The target is a carboxypeptidase regulatory-like domain-containing protein from Haloplanus.

Target sequence: MRRRRLLALLGSLSLAGCTGGPGDPITSLAVNKDDTAHTVAARVVRDEQVVIEGTVTVDAEGVAELGTTPWRAGRYRVTARVDGEPALDETVRAEEWFNQLDVVVDADGSVELNRARAA

Starting nanobody, numbered sequentially along the chain: EVQLLESGGGLVQPGGSLRLSCAASGRTLSNYDLAWFRQAPGKERELVSEIKSDGSTDYADSVKGRFTISRDNSKNTLYLQMNSLKPEDTAVYYCNAEKRLGNVNIHYWGQGTLVTVSS

Modelled complex:
């Protein structure tokens, strides 16, 4: 099943892939959609505790891992700097399991948070 | 920024042929999966054919044997040869490029080229 043609999953998941479930850790990736490399420094705070903190240089159209933490429901604050400049400060409340919390540098220079369930 | 520009659409009689081109600029798309989609009036956009970065191809059942997708990475161009055209092939045809990065995708779309098949 090609990923362009299949986004159907049980419930409201929109992915296909390997195994995954509530026992898996949350992984935070830096994703660079831009055509130049960027240095991404990110910090994830869950309910006042730093649970992920990392700095990576991500090649053009590349991906690098920022860190992992065990899943727990809670309030997640994600901050990131890109090339030394503040670029992201978002808070999400998560009551249902997820396993991806990614900092995405878009081609237009904007920076977004992606929360997802990857199998 | 990547731009995709389709050309080669027009009015053709049933049984005729057209060749669509999609010229990409701003970035080399050799590691992208490329595709043609089409949208007829009052219908949802549908996949017509895909050619992956490794050269493998796939076709919608309604066009197998009549349409041939190809790519020329040296010209950064995607093609669709459409033979034995039918009125049901009337649609706006869109070029698409996609690359997976972690749990997100880079997507690019062209503006489309109209193909009208009528007597």
């Amino acid at each position: 099943m090609r990923r362009r043609r299949l986004l159907a999953l049980l419930g409201s998941l929109s992915l296909a892939g390997c195994t995954g479930g509530p026992g898996d850790p949350i992984t935070s990736l830096a994703v660079n959609k831009d055509d130049t490399a960027h240095t991404v420094a990110a910090r994830v705070v869950r309910d006042e505790q730093v649970v992920i903190e990392g700095t990576v240089t991500v090649d053009a159209e590349g991906v690098a891992e920022l860190g992992t933490t065990p899943w727990r429901a809670g309030r997640y604050r994600v901050t990131a700097r890109v090339d030394g400049e503040p670029a992201l400060d978002e808070t999400v409340r998560a009551e249902e399991w997820f396993n991806q919390l990614d900092v995405v540098v878009d081609a237009d220079g904007s920076v977004e948070l992606n929360r997802a369930r990857a199998a | 920024e990547v731009q995709l520009l389709e050309s080669g659409g027009g009015l053709v009689q049933p049984g005729g042929s057209l060749r669509l081109s999609c010229a990409a600029s701003g970035r080399t798309l050799s590691n992208y999966d490329l595709a043609w989609f089409r949208q007829a009036p009052g219908k949802e956009r549908e996949l017509v054919s895909e050619i992956k970065s490794d050269g493998s191809t796939d076709y919608a059942d309604s066009v197998k044997g009549r349409f041939t997708i190809s790519r020329d990475n040296s010209k950064n161009t995607l093609y669709l040869q459409m033979n034995s055209l039918k009125p049901e092939d009337t649609a706006v045809y869109y070029c698409n490029a996609e690359k997976r990065l972690g749990n997100v995708n880079i997507h690019y779309w062209g503006q489309g080229t109209l193909v009208t098949v009528s007597s």

All structures here, and every gain, loss or tie in binding, are computed rather than measured.

The L101F design should bind less tightly than the starting nanobody, our initial baseline. L101, in the binder's CDR3, lies against target V31, K33 and E61. With phenylalanine the complex cannot be modelled reliably, perhaps because a rigid ring fits this site poorly.

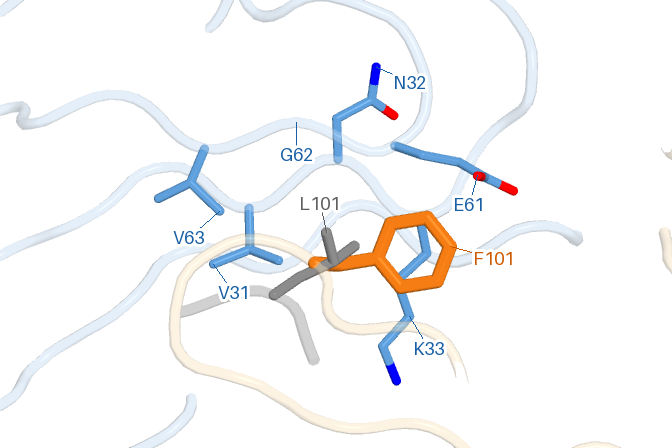
L101F overlaid on the baseline pose near target V31, K33 and E61, with the old side chain gray, the new one orange and target residues blue. Only one of the repeated predictions is pictured each time, with dashes for its possible hydrogen bonds; only those that persist from model to model count as bonds in the text.

E98I hurts predicted binding. In the baseline, this CDR3 glutamate forms a salt bridge with target R4. Isoleucine cannot pair with that charge, which may be why no dependable pose emerges.

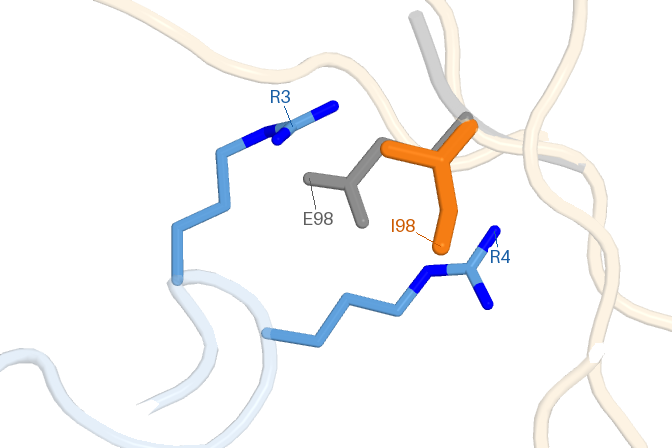
E98I overlaid on the baseline pose beside target R3 and R4.

L101I/G102A/V104L is expected to lower affinity. Binder L101 and V104 both rest on target V31 and K33, while G102 only grazes target L29 and V63. These mutations are conservative, but the resulting pose is uncertain and we cannot single out a cause.

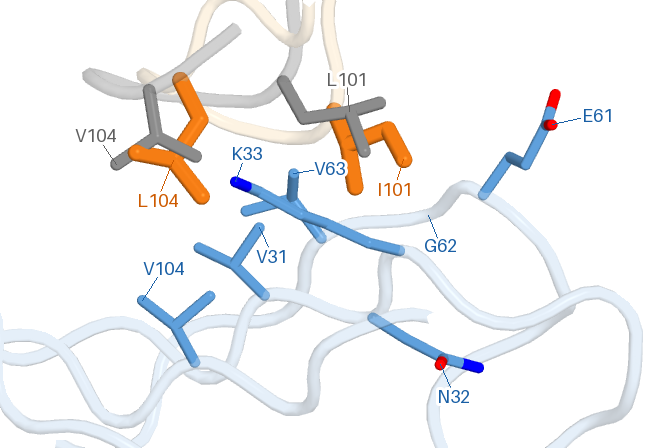
L101I and V104L overlaid on the baseline pose around target V31, K33 and E61.

The L34M/N103H design should bind more tightly, and it becomes the baseline. In CDR3, N103 hydrogen-bonded to target Q100. Histidine instead hydrogen-bonds to target D102 and spreads its ring over T27, L29 and Q100. The pose shifts, and binder R27 gains a hydrogen bond to the backbone of target K33. M34, in CDR1, makes no consistent contact, so histidine is the likelier contributor, although it is not tested alone.

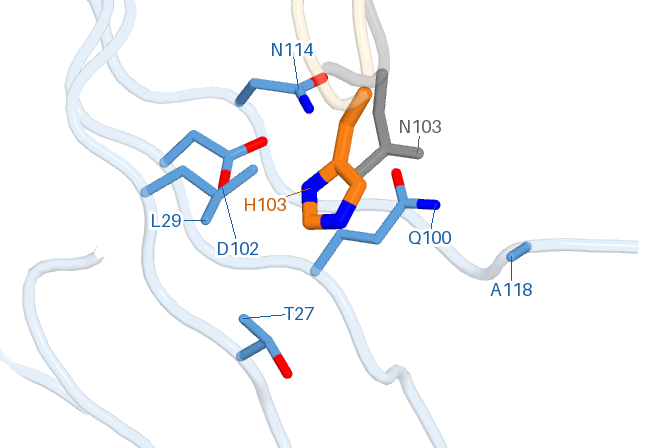
N103H among target T27, L29, Q100 and D102.

R27N/V104M/I106E badly hurts predicted binding, leaving no reliable pose. Binder R27, in CDR1, loses the charge that paired with target E61. I106E puts a carboxylate where isoleucine lay against that same glutamate, and V104M lengthens a side chain sitting on target V31, K33 and N114. Any of these could contribute.

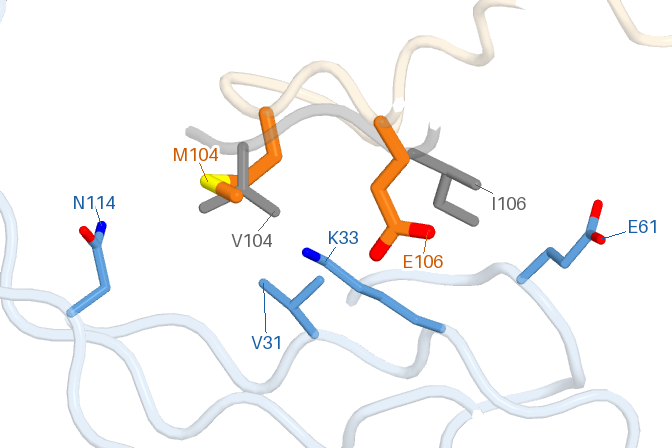
V104M and I106E overlaid on the baseline pose near target V31, K33, E61 and N114.

Y108F is expected to raise affinity and is carried forward. It removes a hydroxyl at the end of CDR3. Neither ring touches the target consistently in these models, so the contacts do not explain the gain.

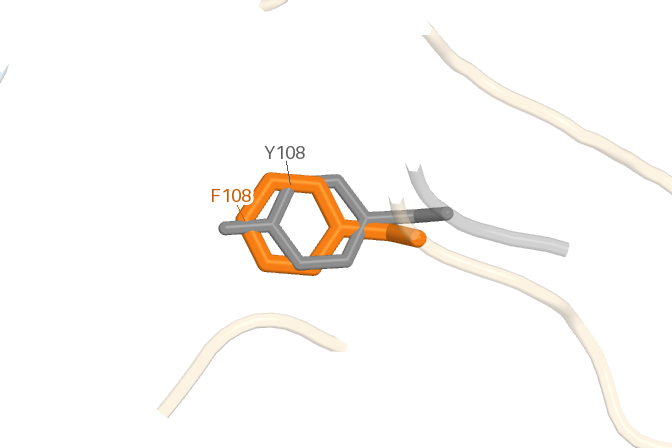
Y108F, with no target residue close enough to draw.

The L101D/H103K/I106Q design should bind far less tightly than the baseline. The binder docks differently: D101 has no steady partner, K103 moves to target L88, E90 and L113, and Q106 hydrogen-bonds to target R115. Replacing hydrophobic side chains with charged or polar ones, while also losing the histidine, plausibly leaves CDR3 unsuited to its original site.

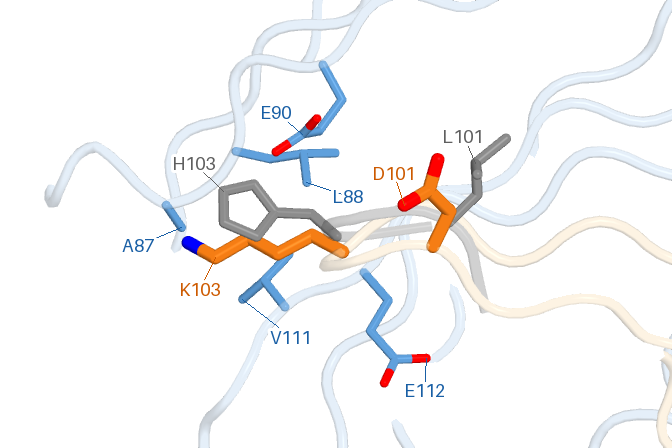
H103K and L101D, with the old binder overlaid on the new pose near target L88 and E90.

R27F sharply weakens predicted binding. The binder's arginine lies along target D35, forms a salt bridge with E61 and donates a hydrogen bond to the K33 backbone. Phenylalanine offers neither charge nor a donor to this acidic patch, and the model finds no convincing pose.

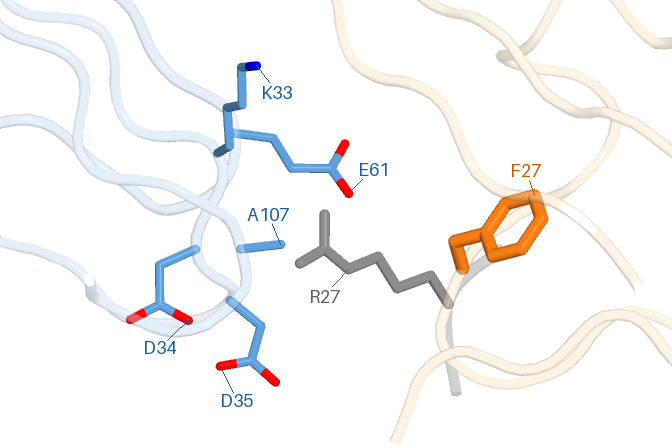
R27F overlaid on the baseline pose near target K33, D35 and E61.

R27N alone is expected to lower affinity greatly, again without a reliable pose. Asparagine can donate hydrogen bonds, but it is short and neutral, so polarity alone seems insufficient. This mutation would be enough to account for the predicted loss with R27N/V104M/I106E.

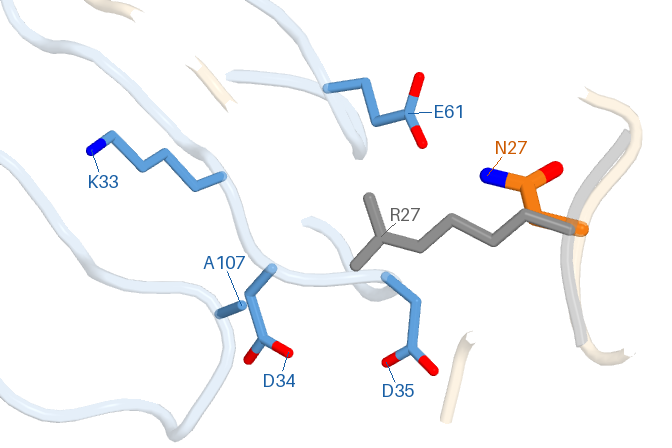
R27N overlaid on the baseline pose beside target K33, D35 and E61.

The R27H design should bind much less tightly, and its placement is also uncertain. Histidine is mostly uncharged at neutral pH and lacks arginine's reach, so it probably cannot sustain the salt bridge to target E61.

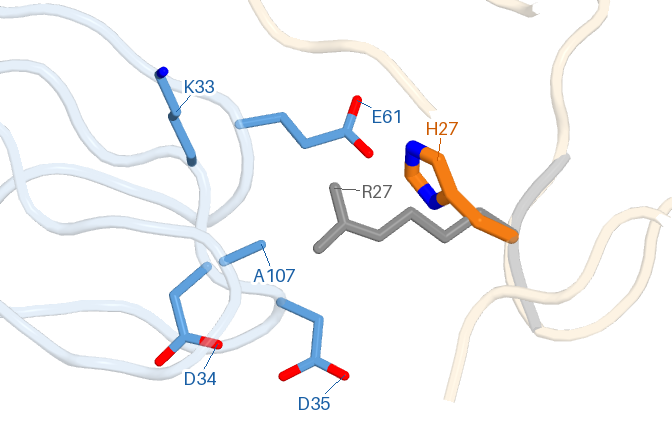
R27H overlaid on the baseline pose, with target K33, D35 and E61 nearby.

Y32F/H103N/I106L hurts predicted binding. In CDR1, F32 still rests on target E61 but lacks the hydroxyl that hydrogen-bonded to it. N103 returns to target Q100, giving up histidine's bond to D102 and its broader packing. L106 keeps the contact with target K33 and adds E61. The polar losses are the natural suspects, though their shares cannot be separated.

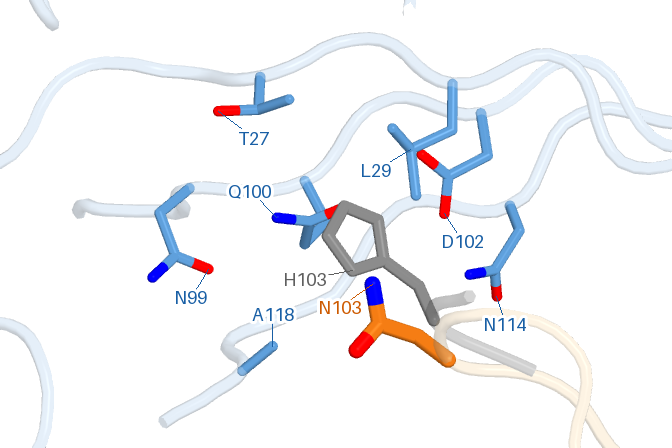
H103N among target T27, L29, Q100 and D102.

R27W is expected to reduce affinity steeply, with no trustworthy pose. Tryptophan has bulk and an NH donor, but no charge. Taken with phenylalanine, asparagine and histidine, it suggests that the patch around target D35 and E61 needs a long, positive side chain.

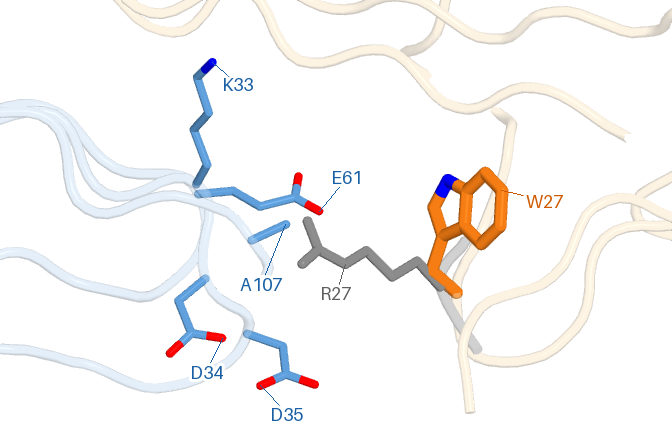
R27W overlaid on the baseline pose near target K33, D35 and E61.

The L101I/G102A/H107N design should bind more tightly and becomes the baseline. Binder I101 keeps leucine's partners, A102 still only brushes target L29 and V63, and position 107 makes no consistent contact before or after. Elsewhere, H103 trades target T27 and L29 for A118, I106 picks up target E61, and R27 loses its packing against E61 while keeping the salt bridge. A branched isoleucine and an alanine in place of glycine may stiffen CDR3, but no one mutation can be credited.

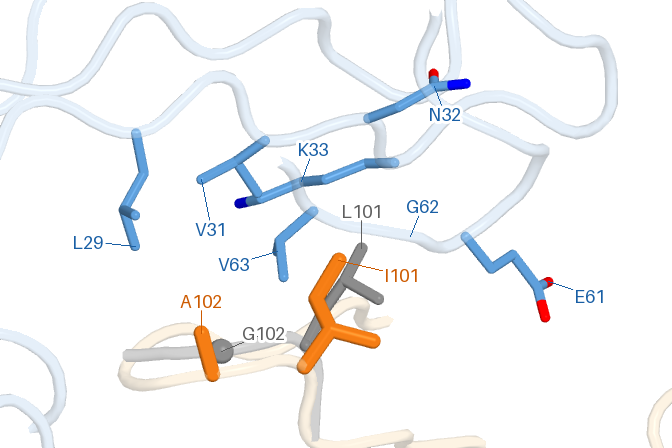
L101I and G102A, with the old binder overlaid on the new pose near target L29, V31, E61 and V63.

V104L improves predicted binding and is kept. In this baseline, valine only skims target V31, K33 and N114. The longer leucine settles against V31 and N114, apparently filling a gap, and binder I101 gains contact with target G62 and V63. The baseline now contains L101I/G102A/V104L, the combination predicted to weaken the starting nanobody. Its effect seems to depend on the other mutations, possibly through the pose shift that came with L34M/N103H.

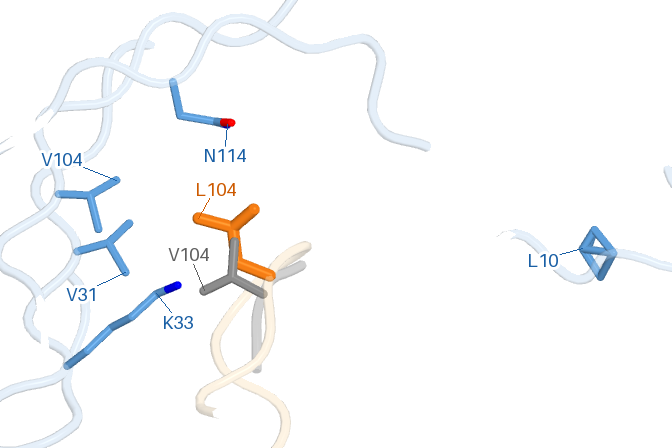
V104L beside target V31, K33 and N114.

I101R is expected to lower affinity sharply, and no reliable pose remains. Isoleucine covers target V31, E61, G62 and V63. Arginine might seem a good partner for E61, but binder R27 and K99 already pair with it, and the rest of the patch is largely nonpolar. With the phenylalanine and aspartate designs, this points to a preference for a medium-sized aliphatic side chain.

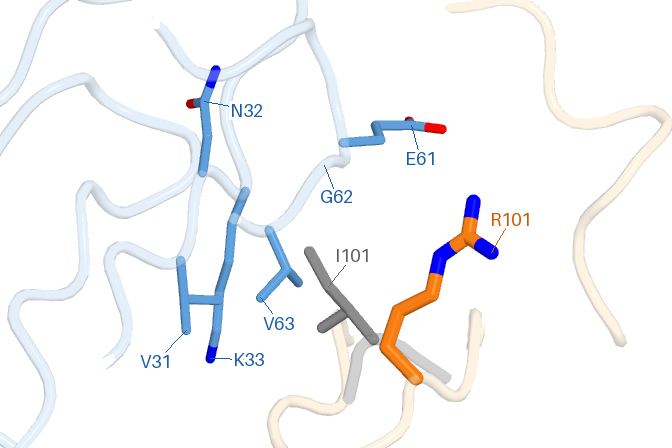
I101R overlaid on the baseline pose near target V31, E61, G62 and V63.

The Y59F/N105Q design should bind about as well as the baseline, which stays unchanged. Y59, in the binder's CDR2, had only a marginal contact with target M1, and phenylalanine has no steady one. Position 105 hydrogen-bonds to target K33 through its own backbone, which glutamine does just as asparagine did.

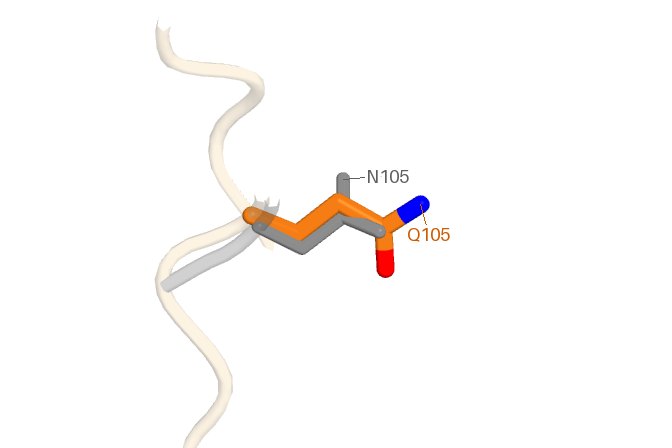
N105Q, with no target residue close enough to draw.

The best design overall carries L34M/L101I/G102A/N103H/V104L/H107N/Y108F. It is predicted to bind far better than the starting nanobody, and its interface is modelled with confidence.

Final sequence: EVQLLESGGGLVQPGGSLRLSCAASGRTLSNYDMAWFRQAPGKERELVSEIKSDGSTDYADSVKGRFTISRDNSKNTLYLQMNSLKPEDTAVYYCNAEKRIAHLNINFWGQGTLVTVSS

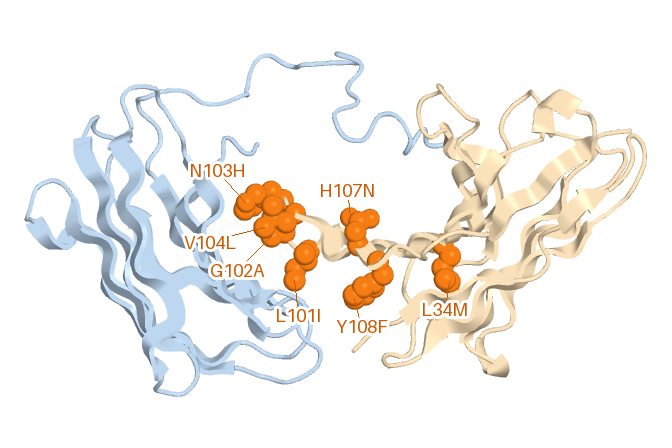
The final complex, with the target pale blue, the binder pale orange and side chains that differ from the start as orange spheres.

The predictions favor a binder that meets this target's charges on either side of a snug hydrophobic contact. Target E61 pairs with binder R27 and K99 and takes a hydrogen bond from Y32. Arginine at 27 is the clearest requirement, since every replacement tried brings a large predicted loss. Target R4 is held by binder E50 and E98, with hydrogen bonds from N96 and the D33 backbone and packing from A35, F37 and L47. Of these only E98 is tested, and the result favors keeping it acidic. Binder D58 adds a hydrogen bond to the backbone of target M1.

Along the target's strands, the models favor aliphatic side chains in CDR3: I101 over target V31, G62 and V63, a small A102 against V63, L104 on V31 and N114, and I106 along K33 and E61. Histidine appears to suit binder position 103, where it can both lie on target Q100 and hydrogen-bond to D102. Phenylalanine is preferred at 108 and touches target A107 in the final model, while positions 59 and 105 tolerate the conservative changes tried. The predictions argue against removing the charge at binder 27 or 98, putting a ring or a charge at 101, and assuming that a CDR3 mutation will behave the same way in every background.